# A nanobody against an NTF2 family protein

The surface this binder covers consists mostly of β-strands and their adjoining loops, on a nuclear transport factor 2 (NTF2) family protein from Sandaracinobacter. The binder is a nanobody with three binding loops, CDR1 to CDR3. All structures and binding outcomes here are computed, not measured.

Target sequence: MEAAWNRGDFNGYMAGFANPDVIFVSRGQFQKDWQGTLDHYIRDYGTSADTRGVLTFSNIKIELLAPDAAQLISNYQLNRPGNPQTGINTRLMRKRNGRWVIALNHVSSIEQVCPPR

Starting nanobody: QVQLQESGGGLVQAGGSLRLSCAASGRTSDLNDMGWFRQAPGKEREFVAAVGLIFGSTYYADSVKGRFTISRDNAKNTVFLQMNSLKPEDTAVYYCAGIRLSFAGGPLDAEYYWGKGTQVTVSS

Co-folded model of the target and the binder:
Amino acid sequence: MEAAWNRGDFNGYMAGFANPDVIFVSRGQFQKDWQGTLDHYIRDYGTSADTRGVLTFSNIKIELLAPDAAQLISNYQLNRPGNPQTGINTRLMRKRNGRWVIALNHVSSIEQVCPPR
Amino acid sequence: QVQLQESGGGLVQAGGSLRLSCAASGRTSDLNDMGWFRQAPGKEREFVAAVGLIFGSTYYADSVKGRFTISRDNAKNTVFLQMNSLKPEDTAVYYCAGIRLSFAGGPLDAEYYWGKGTQVTVSS
């Protein structure tokens, strides 16, 4: 998923999420479903590597909750000019048809604003 | 890279108790979960119980809930299965499992490590 984002392959990034029913949560709100999130990424990050940034995951902690469910917690960094972002992902993972997908992704983020050019 | 050694199996009468132990050695820091599976003659290996090594979550097969308790020695790479109220249908070879979960190439990849197994026999 990290590599797919970093090459601008948003379909490859989204393939890790439950389609259509993934739950995205950030900034106190429920976000769009699978397709709406893909469209958002293409629209808002699809035009420039600087706008998209370089995504890195770290401190990844995973534990099974059942044979077909797991909890994942990680740090992330999105390194981009003018709007770097760091935070924590909390994810519920489900095994569906022999394949693990992210069913819920909650982001707690800290954004830093650089001076305008 | 991970070796698992079971102990504590044996013969017990119905209604009795046994405690299984599993010691992990080698690259144990990579393990996310440890647990127990069992296989009766002529049957497929089935899940029994597991515990998370990071957050301590426990989970059980429905057939053993309320009778079996899994626990971990926090100072050691050892998990225990306390088996109470044993029934003849609990007769099986019990296998310790170590589970490594990684977030690489896809959302999740799971790799299982198995012990050699320990026999549990419950007589009627």

Numbering runs sequentially along each chain rather than by an antibody scheme. Residues belong to the binder unless marked as the target's. Each trial mutates the parent sequence, meaning the best design so far, and is compared with it.

## CDR2 and the strand around target E63

Q: Is the binder weaker or stronger with F55W?

A: Stronger, by prediction, so F55W enters the parent sequence. F55 in CDR2 rests against target K61, E63 and I73, and its backbone hydrogen-bonds to that glutamate. Tryptophan keeps all this and also reaches target I62 and Q71. Its larger ring probably covers the neighbouring strands more fully.

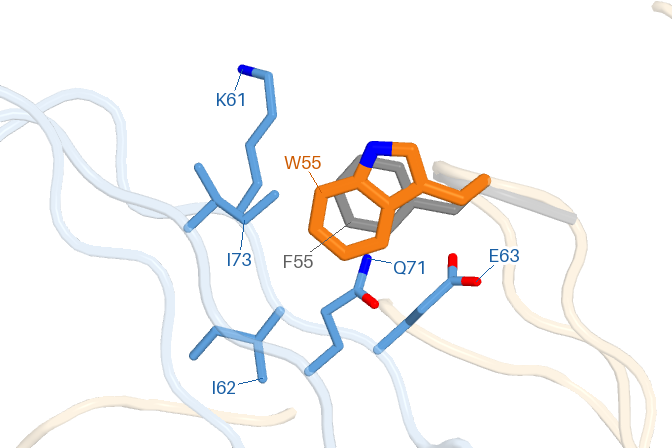
F55W beside target K61, I62, E63, Q71 and I73, with the old side chain gray, the new one orange and target residues blue. Dashes in these pictures mark polar contacts in a single prediction; only those that persist from model to model count as bonds in the text.

Q: After I54L, how well does the nanobody bind?

A: About as well as before, the model predicts, and I54 stays. Either side chain lies against target K61 while the backbone bonds to target E63, so the difference in branching seems unimportant.

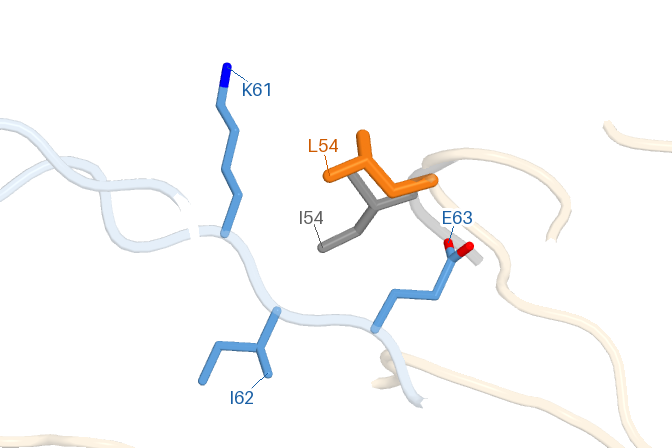
I54L beside target K61, I62 and E63.

Q: Does G52E hurt or help binding?

A: It hurts predicted binding greatly. G52 in CDR2 only grazes target E63, and the mutant cannot be placed reliably on the target. Glutamate plausibly crowds a tight spot while bringing two negative charges together.

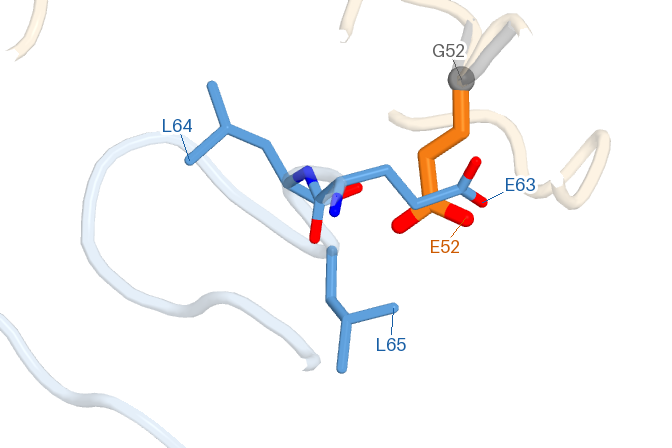
G52E laid onto the parent's pose, with target E63, L64 and L65.

Q: With W55Q, would the binder hold the target more firmly?

A: No, it is expected to hold less firmly. Glutamine keeps the backbone bond to target E63 and adds a hydrogen bond to target Q71, but the ring's broad packing disappears, and I54 leaves target K61. The new bond apparently cannot replace that coverage.

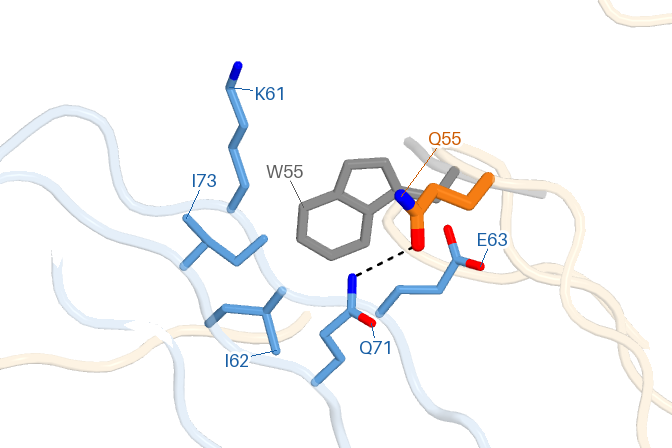
W55Q beside target K61, I62, E63, Q71 and I73.

## CDR3 and CDR2 across the strands

Q: Does F103K make the binder weaker or stronger?

A: Neither, in the model, and F103 stays. This CDR3 phenylalanine touches target M1, I60 and L72. Lysine retains the latter two, although its charge sits near the likewise positive target R91. Its long carbon chain may stand in adequately for the ring.

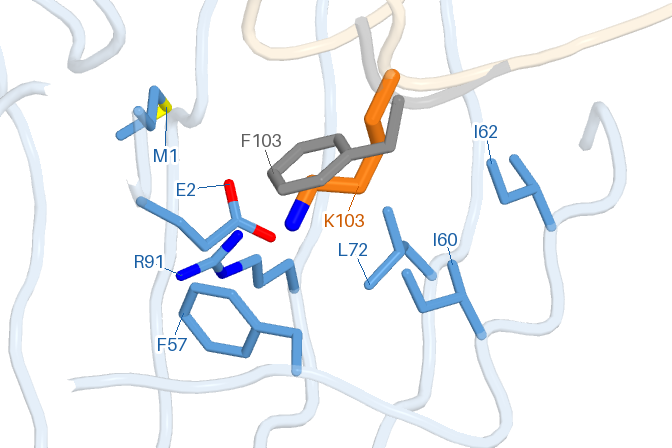
F103K among target M1, E2, F57, I60, I62, L72 and R91.

Q: How well does the nanobody bind after I99F?

A: Less well than before, by prediction. Both residues meet target L64 from CDR3, but with phenylalanine, framework residue F47 loses contact with target P67. The extra bulk may shift how the nanobody sits.

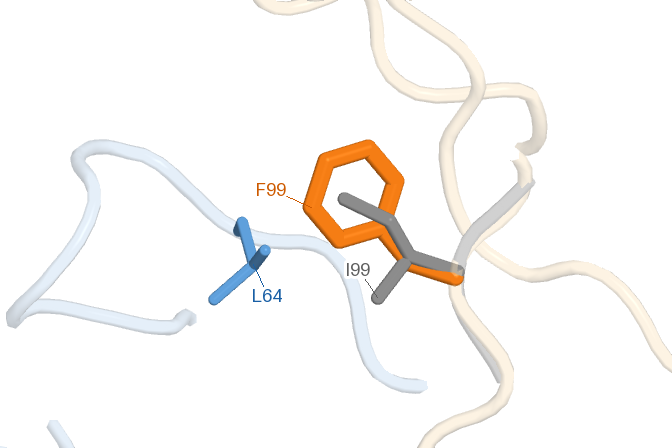
I99F beside target L64.

Q: Is binding hurt or helped by W55M?

A: It is badly hurt in the model. Methionine keeps the backbone bond and touches target E63 and Q71, but gives up target K61, I62 and I73, while I54 also loses target K61. This suggests that a broad ring matters more than hydrophobicity alone. The contacts do not settle why the drop exceeds glutamine's.

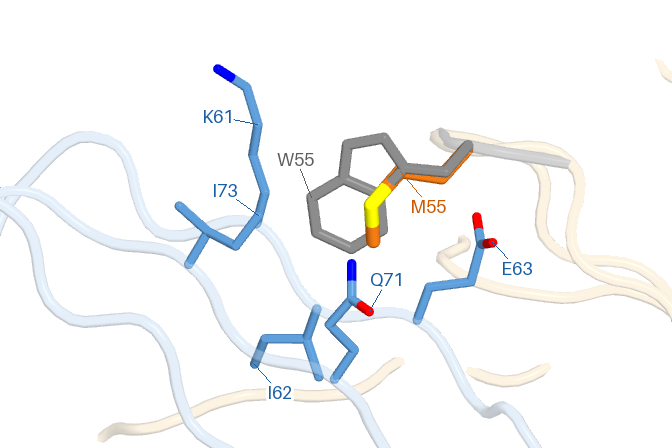
W55M beside target K61, I62, E63, Q71 and I73.

Q: Would L108P give the binder a firmer hold?

A: No, the predicted hold is looser. L108 in CDR3 nestles against a hydrophobic patch of target I62, M93 and W100. Proline misses target I62, and F103 parts from target M1. Shorter reach or a constrained backbone could be responsible.

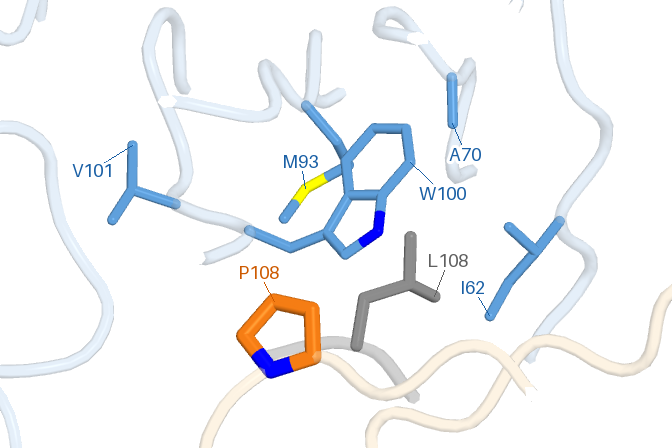
L108P among target I62, A70, M93, W100 and V101.

## Around target L64

Q: Weaker or stronger: the binder with W55S/Y59R?

A: Much weaker, by prediction. In the parent sequence, W55 spans the strands and Y59, also in CDR2, lies along target L64, L65, A66 and P67. The mutant has no dependable bound structure. Removing both rings probably strips away much packing, though this trial cannot apportion the loss.

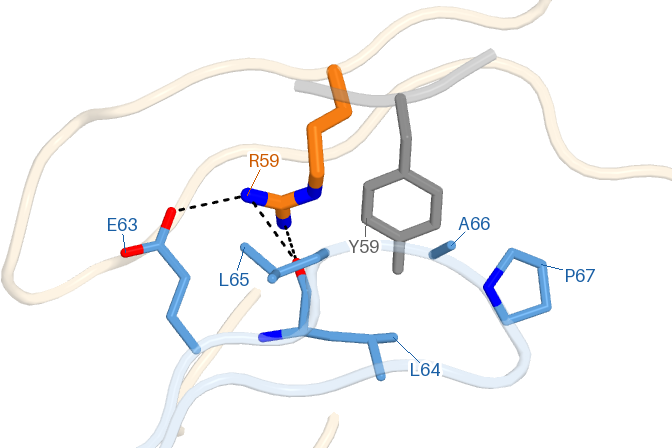
Y59R from W55S/Y59R, with target E63, L64, L65, A66 and P67.

Q: After Y59R alone, how well does the nanobody bind?

A: Less well, the model predicts. Arginine still meets target L64 and L65 and hydrogen-bonds to the former's backbone, but loses target A66 and P67. Although I54 gains contact with target E63, S57 loses its backbone bond to that residue and F47 leaves target P67. Tyrosine seems to seat this stretch better. The milder drop suggests that W55S adds harm of its own in the pair.

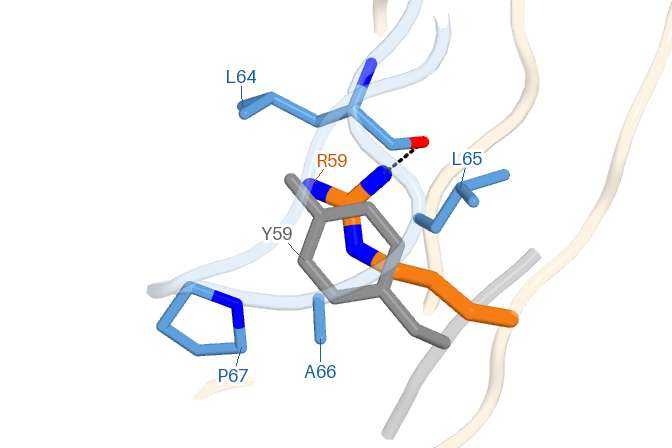
Y59R beside target L64, L65, A66 and P67.

Q: Does D33R/P107L help binding or hurt it?

A: It hurts computed binding. D33 in CDR1 touches target L64 and hydrogen-bonds to its backbone, whereas arginine keeps only the touch. In CDR3, P107 rests on target W100, which leucine merely brushes.

Elsewhere, F103 gains target I62 and W100, and G106 pairs backbone to backbone with target W100. However, F47, W55 and I99 lose target P67, I62 and L64, respectively. The binder appears to settle differently, and neither mutation can be singled out.

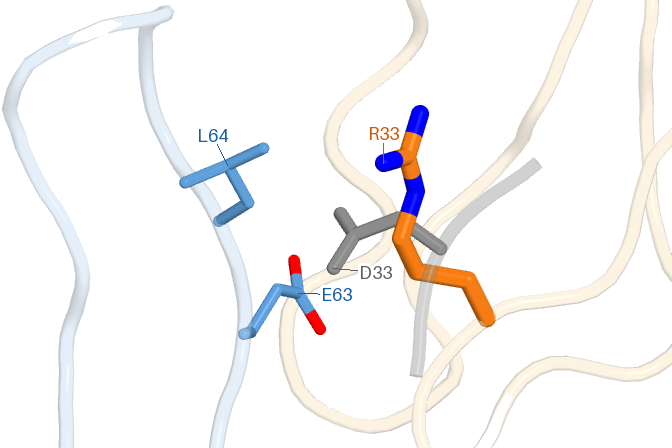
D33R beside target E63 and L64.

Q: Would the nanobody grip more firmly with D33P?

A: No, far less firmly by prediction, and no trustworthy pose emerges. Proline cannot reproduce the aspartate side chain's hydrogen bonding, so it probably forfeits the link to the target L64 backbone. It may also distort CDR1.

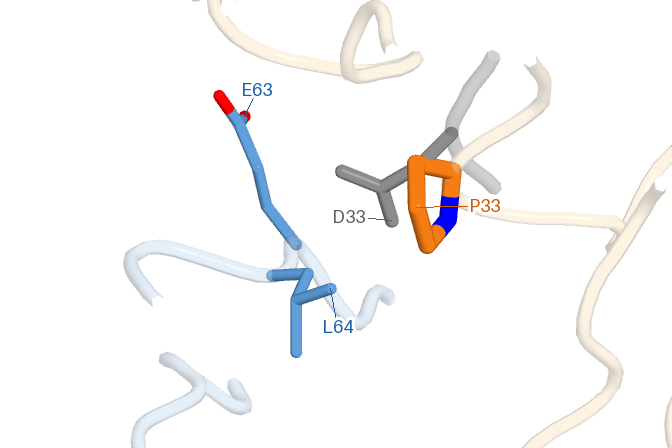
D33P beside target E63 and L64.

Q: Is the binder weaker or stronger with D33N?

A: Stronger in the model, so D33N joins F55W in the parent sequence. Asparagine preserves the contact with target L64 and the bond to its backbone, and also settles against target E63. A neutral amide of similar size likely approaches that glutamate more easily than a negative aspartate does.

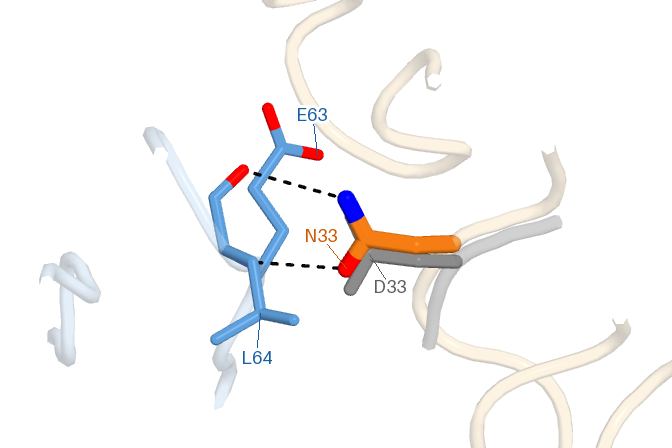
D33N beside target E63 and L64.

Q: How well does the nanobody bind after G52F/L101D?

A: Far less well, by prediction, and its placement becomes uncertain. In the parent sequence, G52 skims target E63, while L101 in CDR3 covers target I62, E63 and L64. Phenylalanine may not fit, and aspartate would bring charge to a partly hydrophobic, partly acidic spot. Either or both could explain the loss.

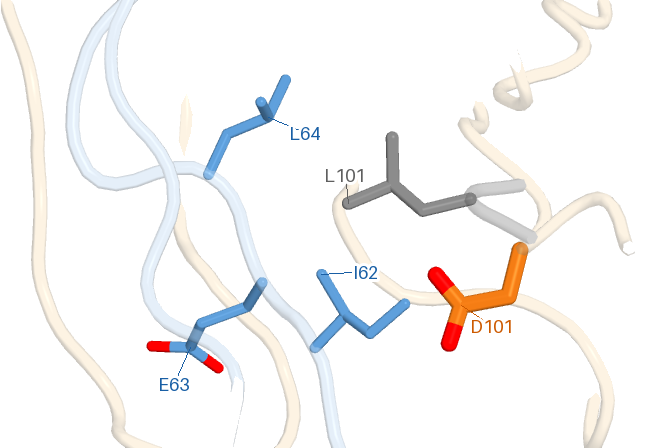
L101D laid onto the parent's pose, with target I62, E63 and L64.

## The CDR3 flank and CDR1

Q: Does P107Q/A110D hurt or help binding?

A: It helps predicted binding, and both mutations enter the parent sequence. Beforehand, neither CDR3 residue has a steady target contact. D110 now forms a salt bridge with target K95 and a hydrogen bond to target W100. Q107 only grazes target R99 and W100, and F103 loses target M1. The charge pair is a plausible explanation, but neither mutation is tested alone.

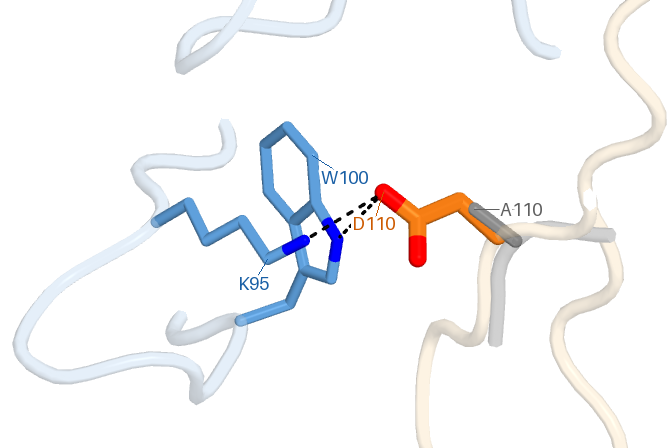
A110D beside target K95 and W100.

Q: With N33G, would the binder hold on more firmly?

A: No, the modelled hold weakens. Glycine loses target E63 and the bond to the target L64 backbone, scarcely reaching that leucine. W55, Y59 and L101 lose target I62, L64 and E63, respectively, although L101 and D110 gain packing against target W100. Asparagine seems to help seat the surrounding loops.

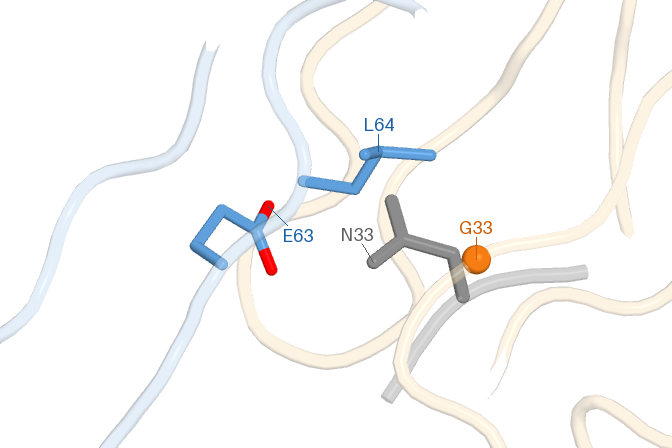
N33G beside target E63 and L64.

Q: Does D30E leave the binder weaker or stronger?

A: Neither, by prediction, so D30 stays. Neither acid makes lasting contact with the target from this CDR1 position, which probably explains the indifference.

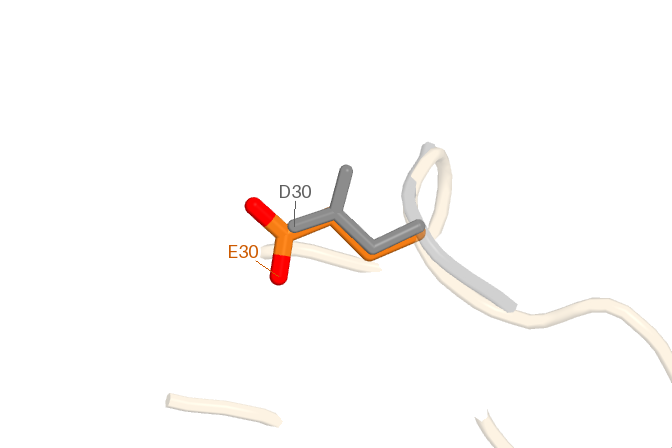
D30E, with no target residue near enough to draw.

## The whole interface

The best design carries D33N/F55W/P107Q/A110D. It is predicted to bind far better than the starting nanobody, with moderate confidence in the modelled interface.

Final nanobody: QVQLQESGGGLVQAGGSLRLSCAASGRTSDLNNMGWFRQAPGKEREFVAAVGLIWGSTYYADSVKGRFTISRDNAKNTVFLQMNSLKPEDTAVYYCAGIRLSFAGGQLDDEYYWGKGTQVTVSS

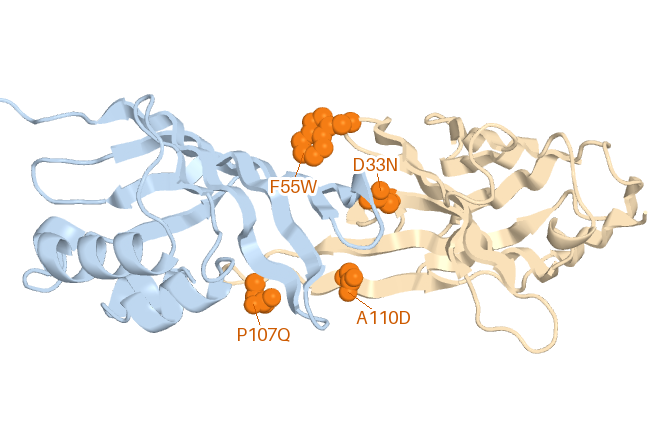
The final complex, with the target pale blue, the binder pale orange and side chains that differ from the start as orange spheres.

The predictions favor a binder that covers target K61 through P67 with close packing and hydrogen bonds. The backbone of residues 54 to 57 and the S57 side chain bond to target E63, while N32 and N33 bond to the backbone of target I62 and L64. Position 55 does best with a broad aromatic ring, position 33 with a small neutral amide, and position 59 with tyrosine rather than arginine.

In CDR3, the favored design keeps aliphatic side chains at 99, 101 and 108, facing the area around target I62, L64, M93 and W100. Aspartate at 110, near target K95, is favored together with glutamine at 107. Positions 30, 54 and 103 tolerate the substitutions tried.

The predictions argue against removing the rings at 55 or 59, enlarging 99 to phenylalanine, placing proline at 33 or 108, or giving up the hydrogen bond from 33. They also favor keeping glycine at 52 and avoiding negative charge beside target E63.